A protein surface rich in polar and charged side chains is hard to grip: water already satisfies those groups, and a binder has to repay the cost of displacing it. This site on Ribonuclease 3 from Fusobacteriota poses that problem, with only a few hydrophobic footholds scattered across its helices and a loop. The binder here is a nanobody. All the structures and binding outcomes below are computed, and none is measured.

The target sequence, possibly one domain of the protein: MKNLLDLEHKLNYYFNDRNLLKNALLHKSLGNERKEYKNQTNERLELLGDAVLDLIVAEYLYKSYKNASEGPIAKLKAMIVSEPILAKISRQIGVGKFLMLSRGEVMSGGRNRESILADSFEAILGAVYIDSNLDEARVFALSHIKQYIDHIEENEDILDFKSILQEYVQKEFKTVPTYELVAERGPDHMKEFEIQVIVGNYKEKAVARNKKKAEQLSAKALCIKLGVKYNEAL

The starting nanobody: EVQLVESGGGLVQTGGSLRLSCTASGSFLEDYAMGWYRQVPGTQYELVAGIAMNGGGGYEDSVKGRFTISRDNAKNTLYLQMNSLKPEDTGMYYCAGYPYDYPDYSWGQGTQVTVSS

Backbone model:
């Protein structure tokens, strides 16, 4: 079995009670195979970790999206805590080689199985929470999840960059952004629109399959150029 | 890219103490997940102590209670205080770490620790 210190180092969290980490890594397949592990499997820690993760992510989104409606926020939360994302996090940490699995589970590829990897992250989070408190669990969870949140936000049109840009520009420059269609190309069923946003001497362009999307992307580009902070948590 | 320079190794009798130092340049150690690794010739590197961003330390079972990892951010230096040394602690000790946002390790040159009977 690999040295658990190596895993703690990759987690960036060192347990006070290392047995909690051992239990978080103990899959039910091994408990079914060997009686001495039957009551030590990670299912209870997973249950707890799932609740802790939901709270942490919901809290983060509530504070980050003060003016967004519930629908888009619920969609974003569901994606962030999804099995594929949690499995990717576990893979990046390298959890798979530390999992305690039955021989049958190992032979069938259990160390790389998406469901097992995702469940193990939740179990580890539950273990961190028990070993410490909610504040430490929040730091731990967000440190591993934040990059995936940023990626999902960019791809799902969750942020209203036009509104974000307008609020910033009105506050800082006492003006409003102007949007111009500068080009359209392609056949009607595959048409692309190039939109330019202008604030004084600042300009940015973006291209999309509809004008509304192109405006949002151009606003995003200008927010970045101006250094507007739009992912800041409270 | 951080450059890491270890010092403080040497020959010591069983029961003795040494303090290893690792001074960084080119970057700040507080932005790195840092640890001390040990190698006995012909074996893989083994992490013996690590320090988290929040300052919490973790240890291999065989050194727990005897070794203490610490970090002085003002001096950009990582330490390993090694007490109650045993012949089994003999090996080459490396300071190593990776930035929290880019998981690629940087390693020092190593410093030899030899514990005589």
């Amino acid at each position: 079995m690999k040295n658990l210190l190596d895993l703690e180092h990759k987690l960036n969290y060192y347990f006070n009670d290392r047995n909690l980490l051992k239990n978080a890594l103990l899959h039910k397949s091994l408990g079914n195979e060997r009686k001495e592990y039957k009551n030590q499997t990670n299912e209870r820690l997973e249950l707890l970790g799932d609740a802790v993760l939901d709270l942490i992510v919901a809290e983060y989104l509530y504070k980050s999206y003060k003016n967004a409606s519930e629908g888009p926020i619920a969609k974003l939360k569901a994606m962030i805590v999804s099995e594929p994302i949690l499995a990717k996090i576990s893979r990046q940490i390298g959890v798979g080689k530390f999992l305690m699995l039955s021989r049958g589970e190992v032979m069938s590829g259990g160390r790389n199985r998406e469901s097992i990897l995702a469940d193990s992250f939740e179990a580890i989070l539950g273990a961190v929470y028990i070993d410490s408190n909610l504040d430490e669990a929040r730091v731990f969870a967000l440190s591993h999840i934040k990059q995936y949140i940023d990626h999902i936000e960019e791809n799902e049109d969750i942020l209203d960059f036009k509104s974000i840009l307008q609020e910033y520009v009105q506050k800082e420059f006492k003006t409003v952004p102007t949007y111009e269609l500068v080009a359209e190309r392609g056949p009607d069923h595959m048409k692309e629109f190039e939109i330019q946003v202008i604030v004084g001497n600042y300009k940015e362009k973006a291209v999309a399959r509809n004008k509304k999307k192109a405006e949002q992307l151009s606003a995003k580009a200008l927010c970045i150029k101006l250094g507007v902070k739009y992912n800041e948590a409270l | 890219e951080v450059q890491l320079v270890e010092s403080g190794g040497g020959l010591v009798q069983t029961g003795g103490s040494l303090r290893l130092s690792c001074t960084a340049s080119g970057s700040f150690l507080e932005d790195y997940a840092m640890g001390w690794y040990r190698q006995v010739p012909g074996t893989q590197y083994e992490l013996v102590a690590g320090i988290a961003m929040n300052g919490g330390g973790g240890y291999e079972d065989s050194v727990k209670g005897r070794f203490t990892i610490s970090r002085d951010n003002a001096k950009n230096t990582l330490y390993l205080q090694m007490n109650s040394l045993k012949p089994e602690d003999t090996g080459m000790y490396y300071c190593a770490g990776y930035p929290y946002d880019y998981p690629d390790y940087s390693w020092g040159q190593g410093t030899q620790v030899t514990v005589s009977s």

Numbering runs sequentially along each chain, without an antibody scheme. Each trial mutates the baseline, the best nanobody so far.

## Trial 1: A33V and G57A

The binder's Ala33, in CDR1, grazes target His9, while its Gly57, in CDR2, brushes target Tyr14. Is binding impaired by A33V and G57A? Not at all; it is predicted to improve, and both mutations enter the baseline.

Val33 rests against target His9 and Asn12, while Ala57 stays marginal. Binder Tyr98 gains a hydrogen bond to the target's Lys10 backbone, and binder Tyr105 gains one to His9. Valine plausibly fills spare room, though neither mutation is tested alone.

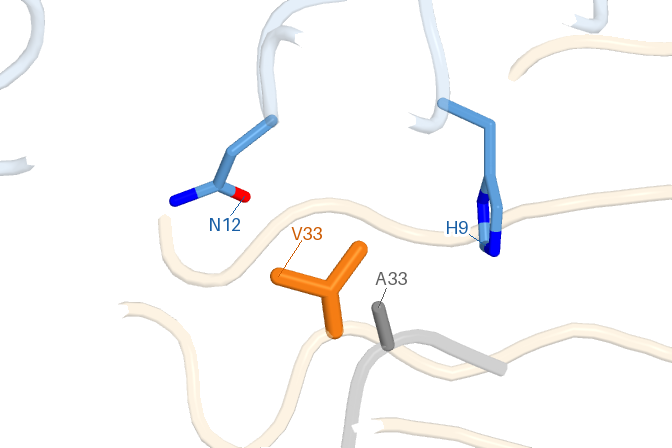
A33V beside target His9 and Asn12, with the old side chain gray, the new one orange and target residues blue. Throughout, dashed lines are the polar contacts of just the one model drawn; the discussion ignores those that don't recur across predictions.

## Trial 2: A52Y, Y59M and Y105M

In CDR2, Ala52 sits against target Asn12 and Tyr14, and Tyr59 skims target Leu5 and Arg18. In CDR3, Tyr105 leans on and hydrogen-bonds to target His9. Suppose A52Y, Y59M and Y105M are introduced: what happens to binding? It probably weakens drastically.

The model cannot place this nanobody reliably, leaving no contacts to interpret. Crowding by tyrosine at position 52 is one possible cause.

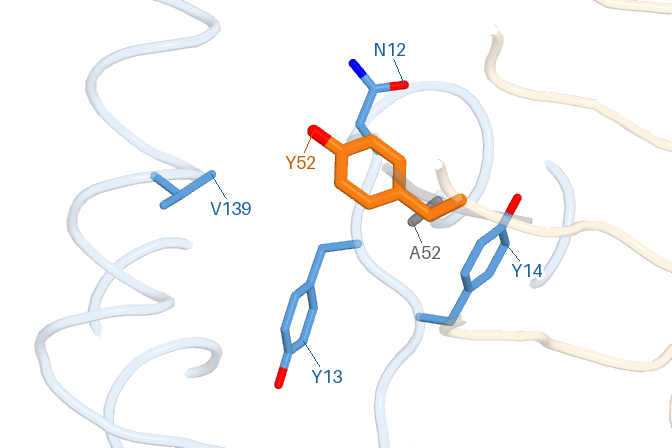
A52Y with target Asn12, Tyr13, Tyr14 and Val139.

## Trial 3: Y105H

Binder Tyr105 offers target His9 both a ring surface and a hydrogen bond. Is the Y105H variant predicted to bind more strongly? No, it appears comparable, so the baseline stands.

His105 keeps the hydrogen bond but loses the packing, while binder Tyr98 settles against target His9. A smaller polar ring seems sufficient.

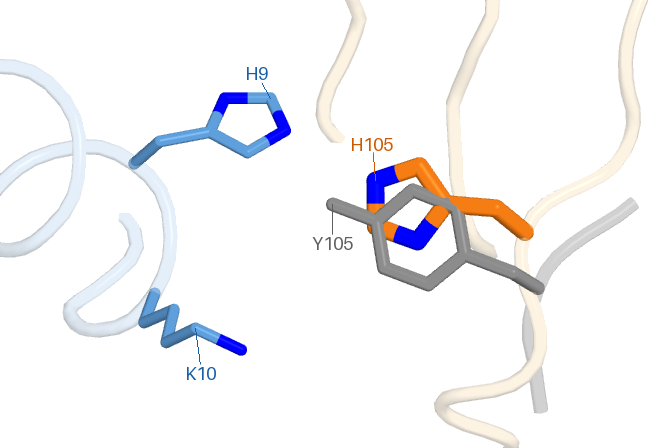
Y105H with target His9 and Lys10.

## Trial 4: G50I, G58W and Y98D

In CDR2, Gly50 lightly contacts target His9 and Tyr14, and Gly58 grazes target Leu5 and Tyr14. In CDR3, Tyr98 hydrogen-bonds to the target backbone at His9 and Lys10. With G50I, G58W and Y98D, is the complex more or less stable? Far less stable, by prediction.

The nanobody docks differently. Ile50 and Trp58 find no lasting partner, and Asp98 only brushes the target's Tyr37. Added bulk at the glycines or the lost ring could each disrupt the original fit.

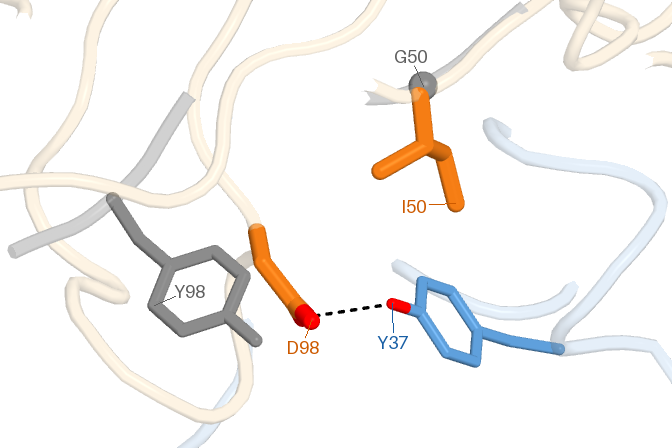
Y98D and G50I with target Tyr37, the old binder overlaid on the new pose.

## Trial 5: N54G and Y98H

Asn54, in CDR2, hydrogen-bonds to target Glu136, while binder Tyr98 holds the target backbone. Do N54G and Y98H impair binding? Yes, the predicted loss is large.

Neither replacement keeps a steady contact, although binder Ile51 gains a backbone hydrogen bond to target Tyr14. Releasing contacts in two loops at once may be too costly.

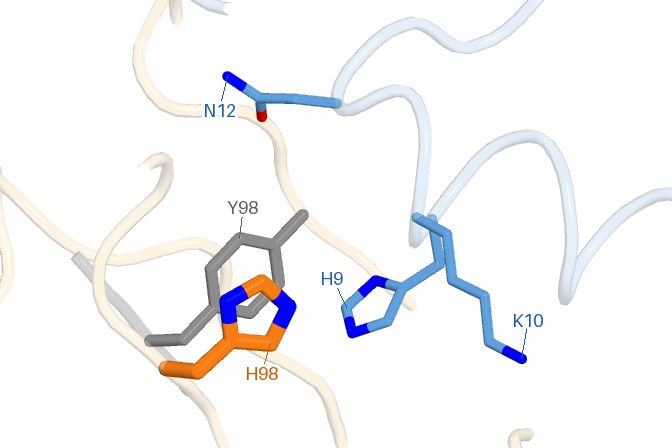
Y98H with target His9, Lys10 and Asn12.

## Trial 6: A52T, Y98F and D104K

Binder Ala52 lies against target Asn12 and Tyr14. In CDR3, Tyr98 bonds to the target backbone and Asp104 has no regular partner. Suppose A52T, Y98F and D104K go in: how does binding respond? It is expected to weaken.

Thr52 keeps alanine's neighbors, Phe98 rests on target His9, and Lys104 stays unengaged. Binder Ile51 bonds to target Tyr14 and binder Pro103 meets target Gln92, but the binder's Asn54 and Tyr105 lose their hydrogen bonds. Those losses may contribute, though this trial cannot single out a mutation.

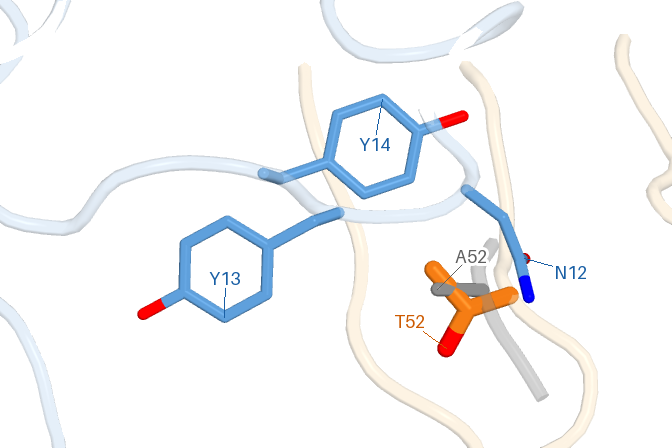
A52T with target Asn12, Tyr13 and Tyr14.

## Trial 7: A52T

Binder Ala52 presents just a methyl group to target Asn12 and Tyr14. Is A52T alone predicted to bind more strongly? No, it appears to bind much more weakly.

Thr52 touches the same residues, and binder Pro103 again reaches target Gln92. The hydrogen bonds from binder Asn54 to target Glu136 and from binder Tyr105 to target His9 disappear. In this baseline, the branched side chain may shift the loops without enough compensation.

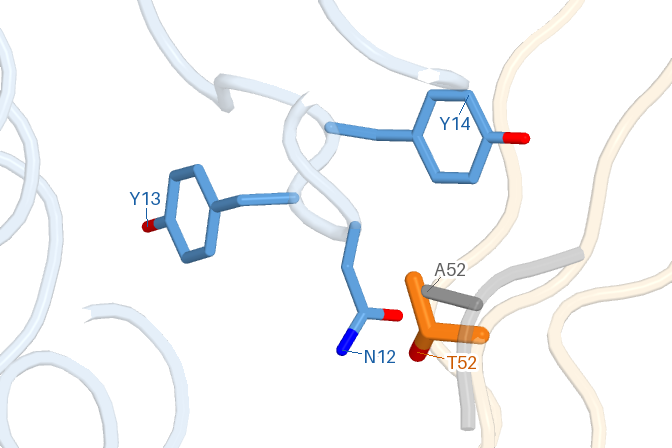
A52T beside target Asn12, Tyr13 and Tyr14.

## Trial 8: Y98F

Binder Tyr98 hydrogen-bonds to the backbone of target His9 and Lys10. If Y98F removes its hydroxyl, is the complex more or less stable? About equally stable in the model, and tyrosine stays.

Phe98 presses against target His9, binder Ile51 gains a backbone bond to target Tyr14, and binder Tyr105 loses its hydrogen bond. Tyrosine's backbone bonds therefore look replaceable.

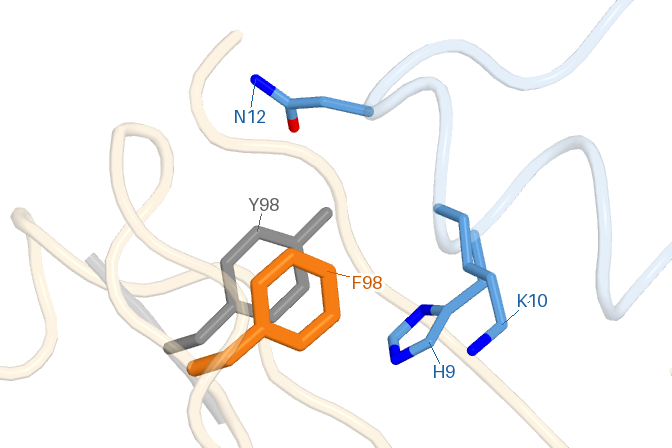
Y98F with target His9, Lys10 and Asn12.

## Trial 9: V33L and Y100L

Binder Val33 contacts target His9 and Asn12, and Tyr100, in CDR3, lies on target Ser143. Is binding impaired by V33L and Y100L? No, it is predicted to be preserved, and the baseline is unchanged.

Leu33 also reaches target Lys10, while Leu100 keeps its contact and adds a backbone hydrogen bond to target Gln92. Binder Met53 and Tyr98 gain packing, but Tyr98 and Tyr105 lose their hydrogen bonds. The gains and losses may cancel.

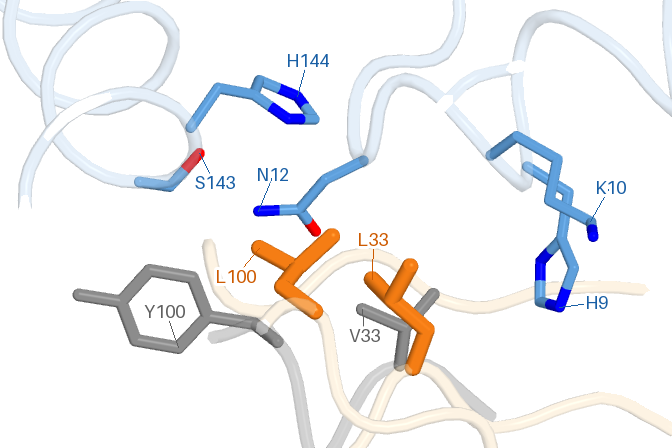
Y100L and V33L with target His9, Lys10, Asn12, Ser143 and His144.

## Trial 10: N54L and G58N

Binder Asn54 bonds to target Glu136, and binder Gly58 skims target Leu5 and Tyr14. Suppose CDR2 receives N54L and G58N: what becomes of binding? It probably falls sharply.

No dependable binding arrangement emerges. Leucine cannot replace asparagine's side-chain hydrogen bonding, and position 58 may need glycine's small size or flexibility, but both explanations are conjecture.

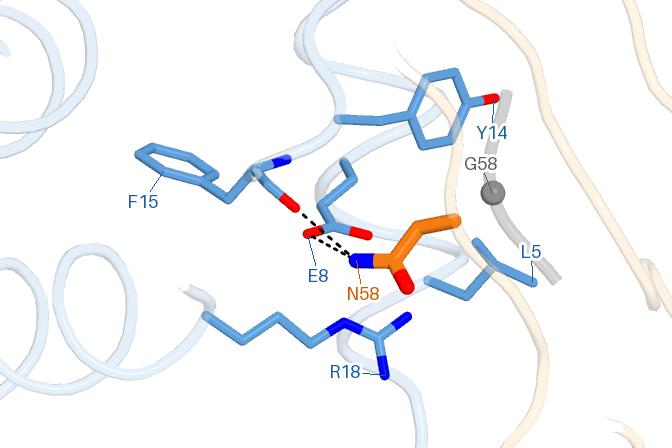
G58N with target Leu5, Glu8, Tyr14, Phe15 and Arg18.

## Trial 11: A57E

Binder Ala57 makes only glancing contact with target Tyr14. Is the A57E variant predicted to bind more tightly? No, it looks much the same, so alanine remains.

Glu57 is just as peripheral, and its charge probably stays in water.

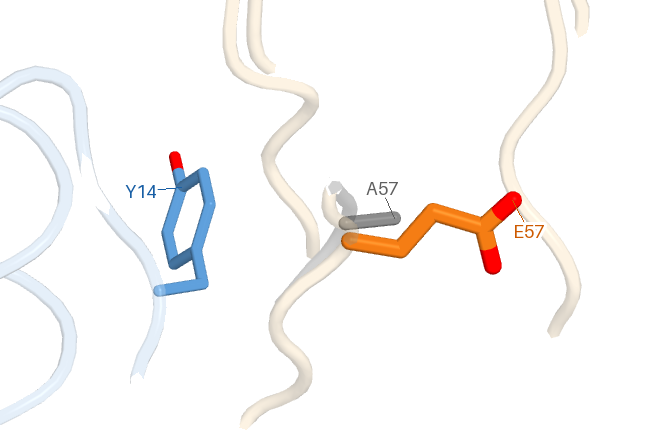
A57E with target Tyr14.

## Trial 12: Y98R and Y105F

Binder Tyr98 bonds to the target backbone at His9 and Lys10, and binder Tyr105 also engages His9. With Y98R and Y105F, does the complex gain or lose stability? Its computed stability is about equal, and neither mutation is kept.

Arg98 retains the bond to target Lys10 and Phe105 still rests on target His9, although binder Asp61 loses its salt bridge to target Arg18. Each replacement seems to preserve part of tyrosine's job, one as a hydrogen-bond donor and the other as a ring.

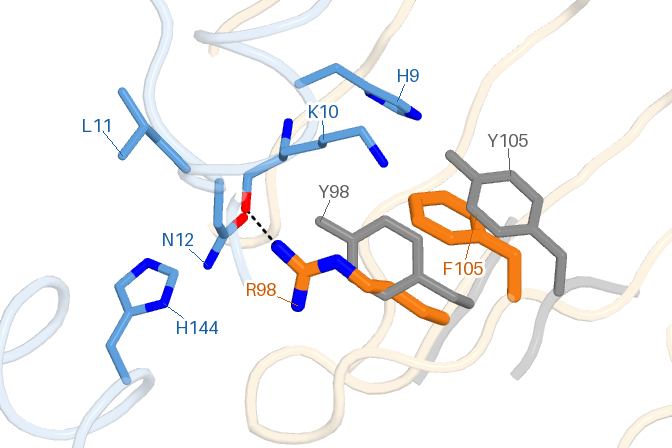
Y98R and Y105F with target His9, Lys10, Leu11, Asn12 and His144.

## Trial 13: M53E and Y105S

Met53, in CDR2, makes a backbone hydrogen bond to target Asn12, while binder Tyr105 lies against target His9. Do M53E and Y105S impair binding? Yes, severely, according to the prediction.

Glu53 keeps the backbone bond, but Ser105 has no persistent contact. The cost could come from losing the ring, bringing a charge to the interface, or both.

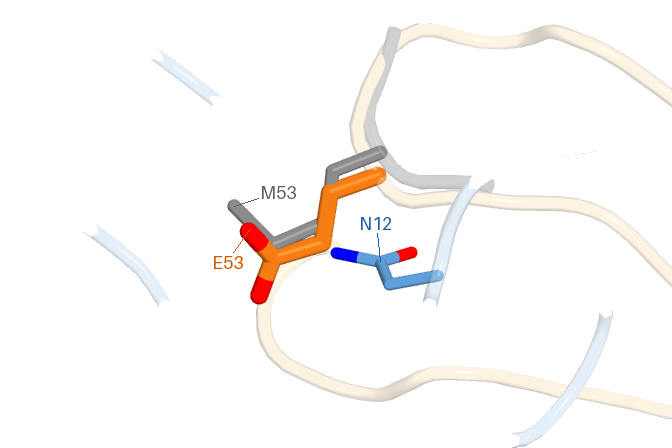
M53E with target Asn12.

## Trial 14: Y32N, A52T and Y100L

Tyr32, in CDR1, has no stable target contact. Binder Ala52 touches target Asn12 and Tyr14, and binder Tyr100 touches target Ser143. Suppose Y32N, A52T and Y100L arrive together: what happens to binding? It is predicted to improve, and all three join the baseline.

Leu100 nestles against target Asn12, Ser143 and His144, with a backbone bond to Gln92. Thr52 keeps its neighbors and Asn32 remains unengaged. Binder Met53, Tyr98 and Pro103 gain packing against target Asn12, Lys10 and Gln92 respectively, while binder Asn54 and Tyr98 lose hydrogen bonds.

A52T is damaging alone, so context matters. Leucine may suit the fit that threonine encourages, though an indirect role for Asn32 cannot be excluded.

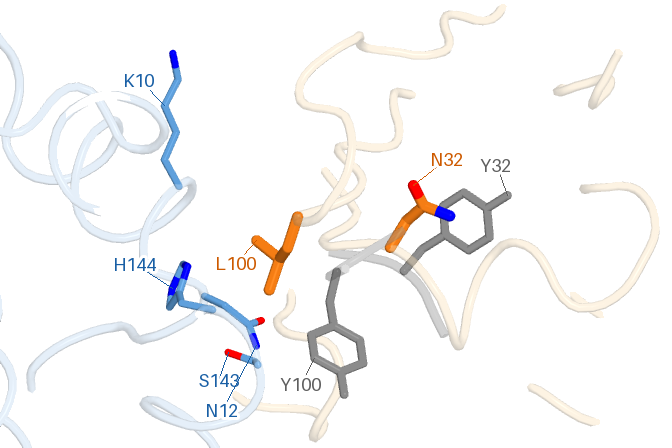
Y100L and Y32N with target Lys10, Asn12, Ser143 and His144.

## Trial 15: Y98F

Binder Tyr98 now rests on target Lys10 without its earlier hydrogen bonds. Is Y98F predicted to strengthen binding in this setting? No, it again appears comparable and is not carried forward.

Phe98 contacts target His9 and Lys10. The binder's Tyr37 gains a hydrogen bond to target His9, and its Ile51 a backbone bond to target Tyr14. The hydroxyl seems dispensable here too.

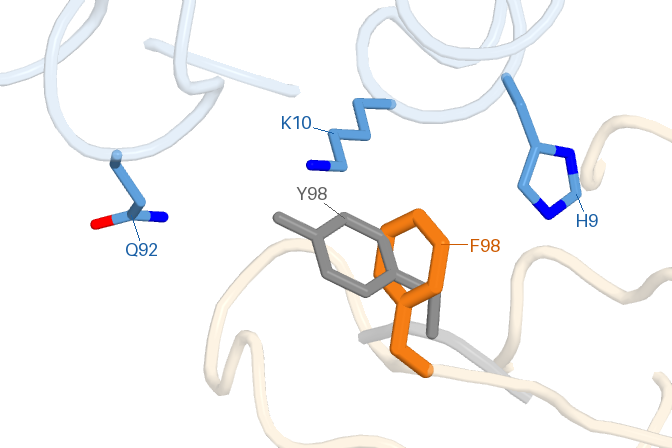
Y98F with target His9, Lys10 and Gln92.

## Trial 16: G56R

Gly56, in CDR2, scarcely reaches target Tyr14. If G56R goes in, is the complex more or less stable? More stable, the model predicts, and this becomes the baseline.

Arg56 hydrogen-bonds to target Tyr13, Asn16 and the Tyr14 backbone, lies along Tyr13, and forms a salt bridge with target Asp131. Binder Asn54 also gains contact with target Val139. Arginine's long reach and charged tip, rich in hydrogen-bond donors, likely let it satisfy several polar groups at once.

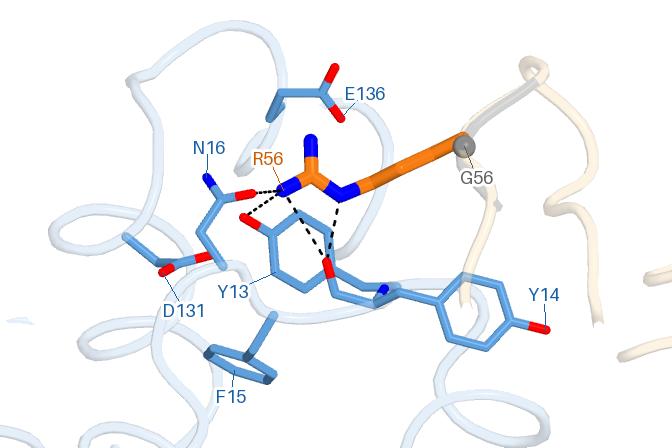
G56R with target Tyr13, Tyr14, Phe15, Asn16, Asp131 and Glu136.

## What the predictions favor

The best design carries Y32N, A33V, A52T, G56R, G57A and Y100L. It is predicted to bind far better than the starting nanobody, with a confidently modelled interface.

Its sequence: EVQLVESGGGLVQTGGSLRLSCTASGSFLEDNVMGWYRQVPGTQYELVAGITMNGRAGYEDSVKGRFTISRDNAKNTLYLQMNSLKPEDTGMYYCAGYPLDYPDYSWGQGTQVTVSS

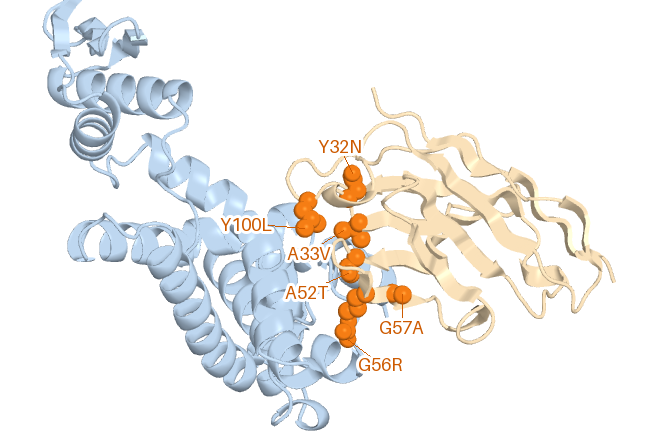
The final complex, with the target pale blue, the binder pale orange and side chains that differ from the start as orange spheres.

The predictions favor a binder that combines compact packing around the target's His9, Asn12 and Tyr14 with a polar reach toward its Asp131. Arginine at binder position 56 supplies that reach and is the only improvement isolated to one mutation. Valine at 33, leucine at 100 and threonine at 52 supply packing, though their support comes from combinations. Binder Met53 and Pro103 add contacts, while framework Leu47 covers target Leu5 and His9, and framework Asp61 pairs with target Arg18.

Binder position 98 accepts tyrosine or phenylalanine, and arginine alongside Y105F. Position 105 tolerates other rings, and 57 tolerates a negative charge.

The clearest thing to avoid is A52T without its accompanying mutations. Tyrosine at 52, replacements for Gly50, Asn54 or Gly58, glutamate at 53, aspartate or histidine at 98, methionine at 59 and loss of the ring at 105 also deserve caution, although each appears only in combinations predicted to bind much more weakly.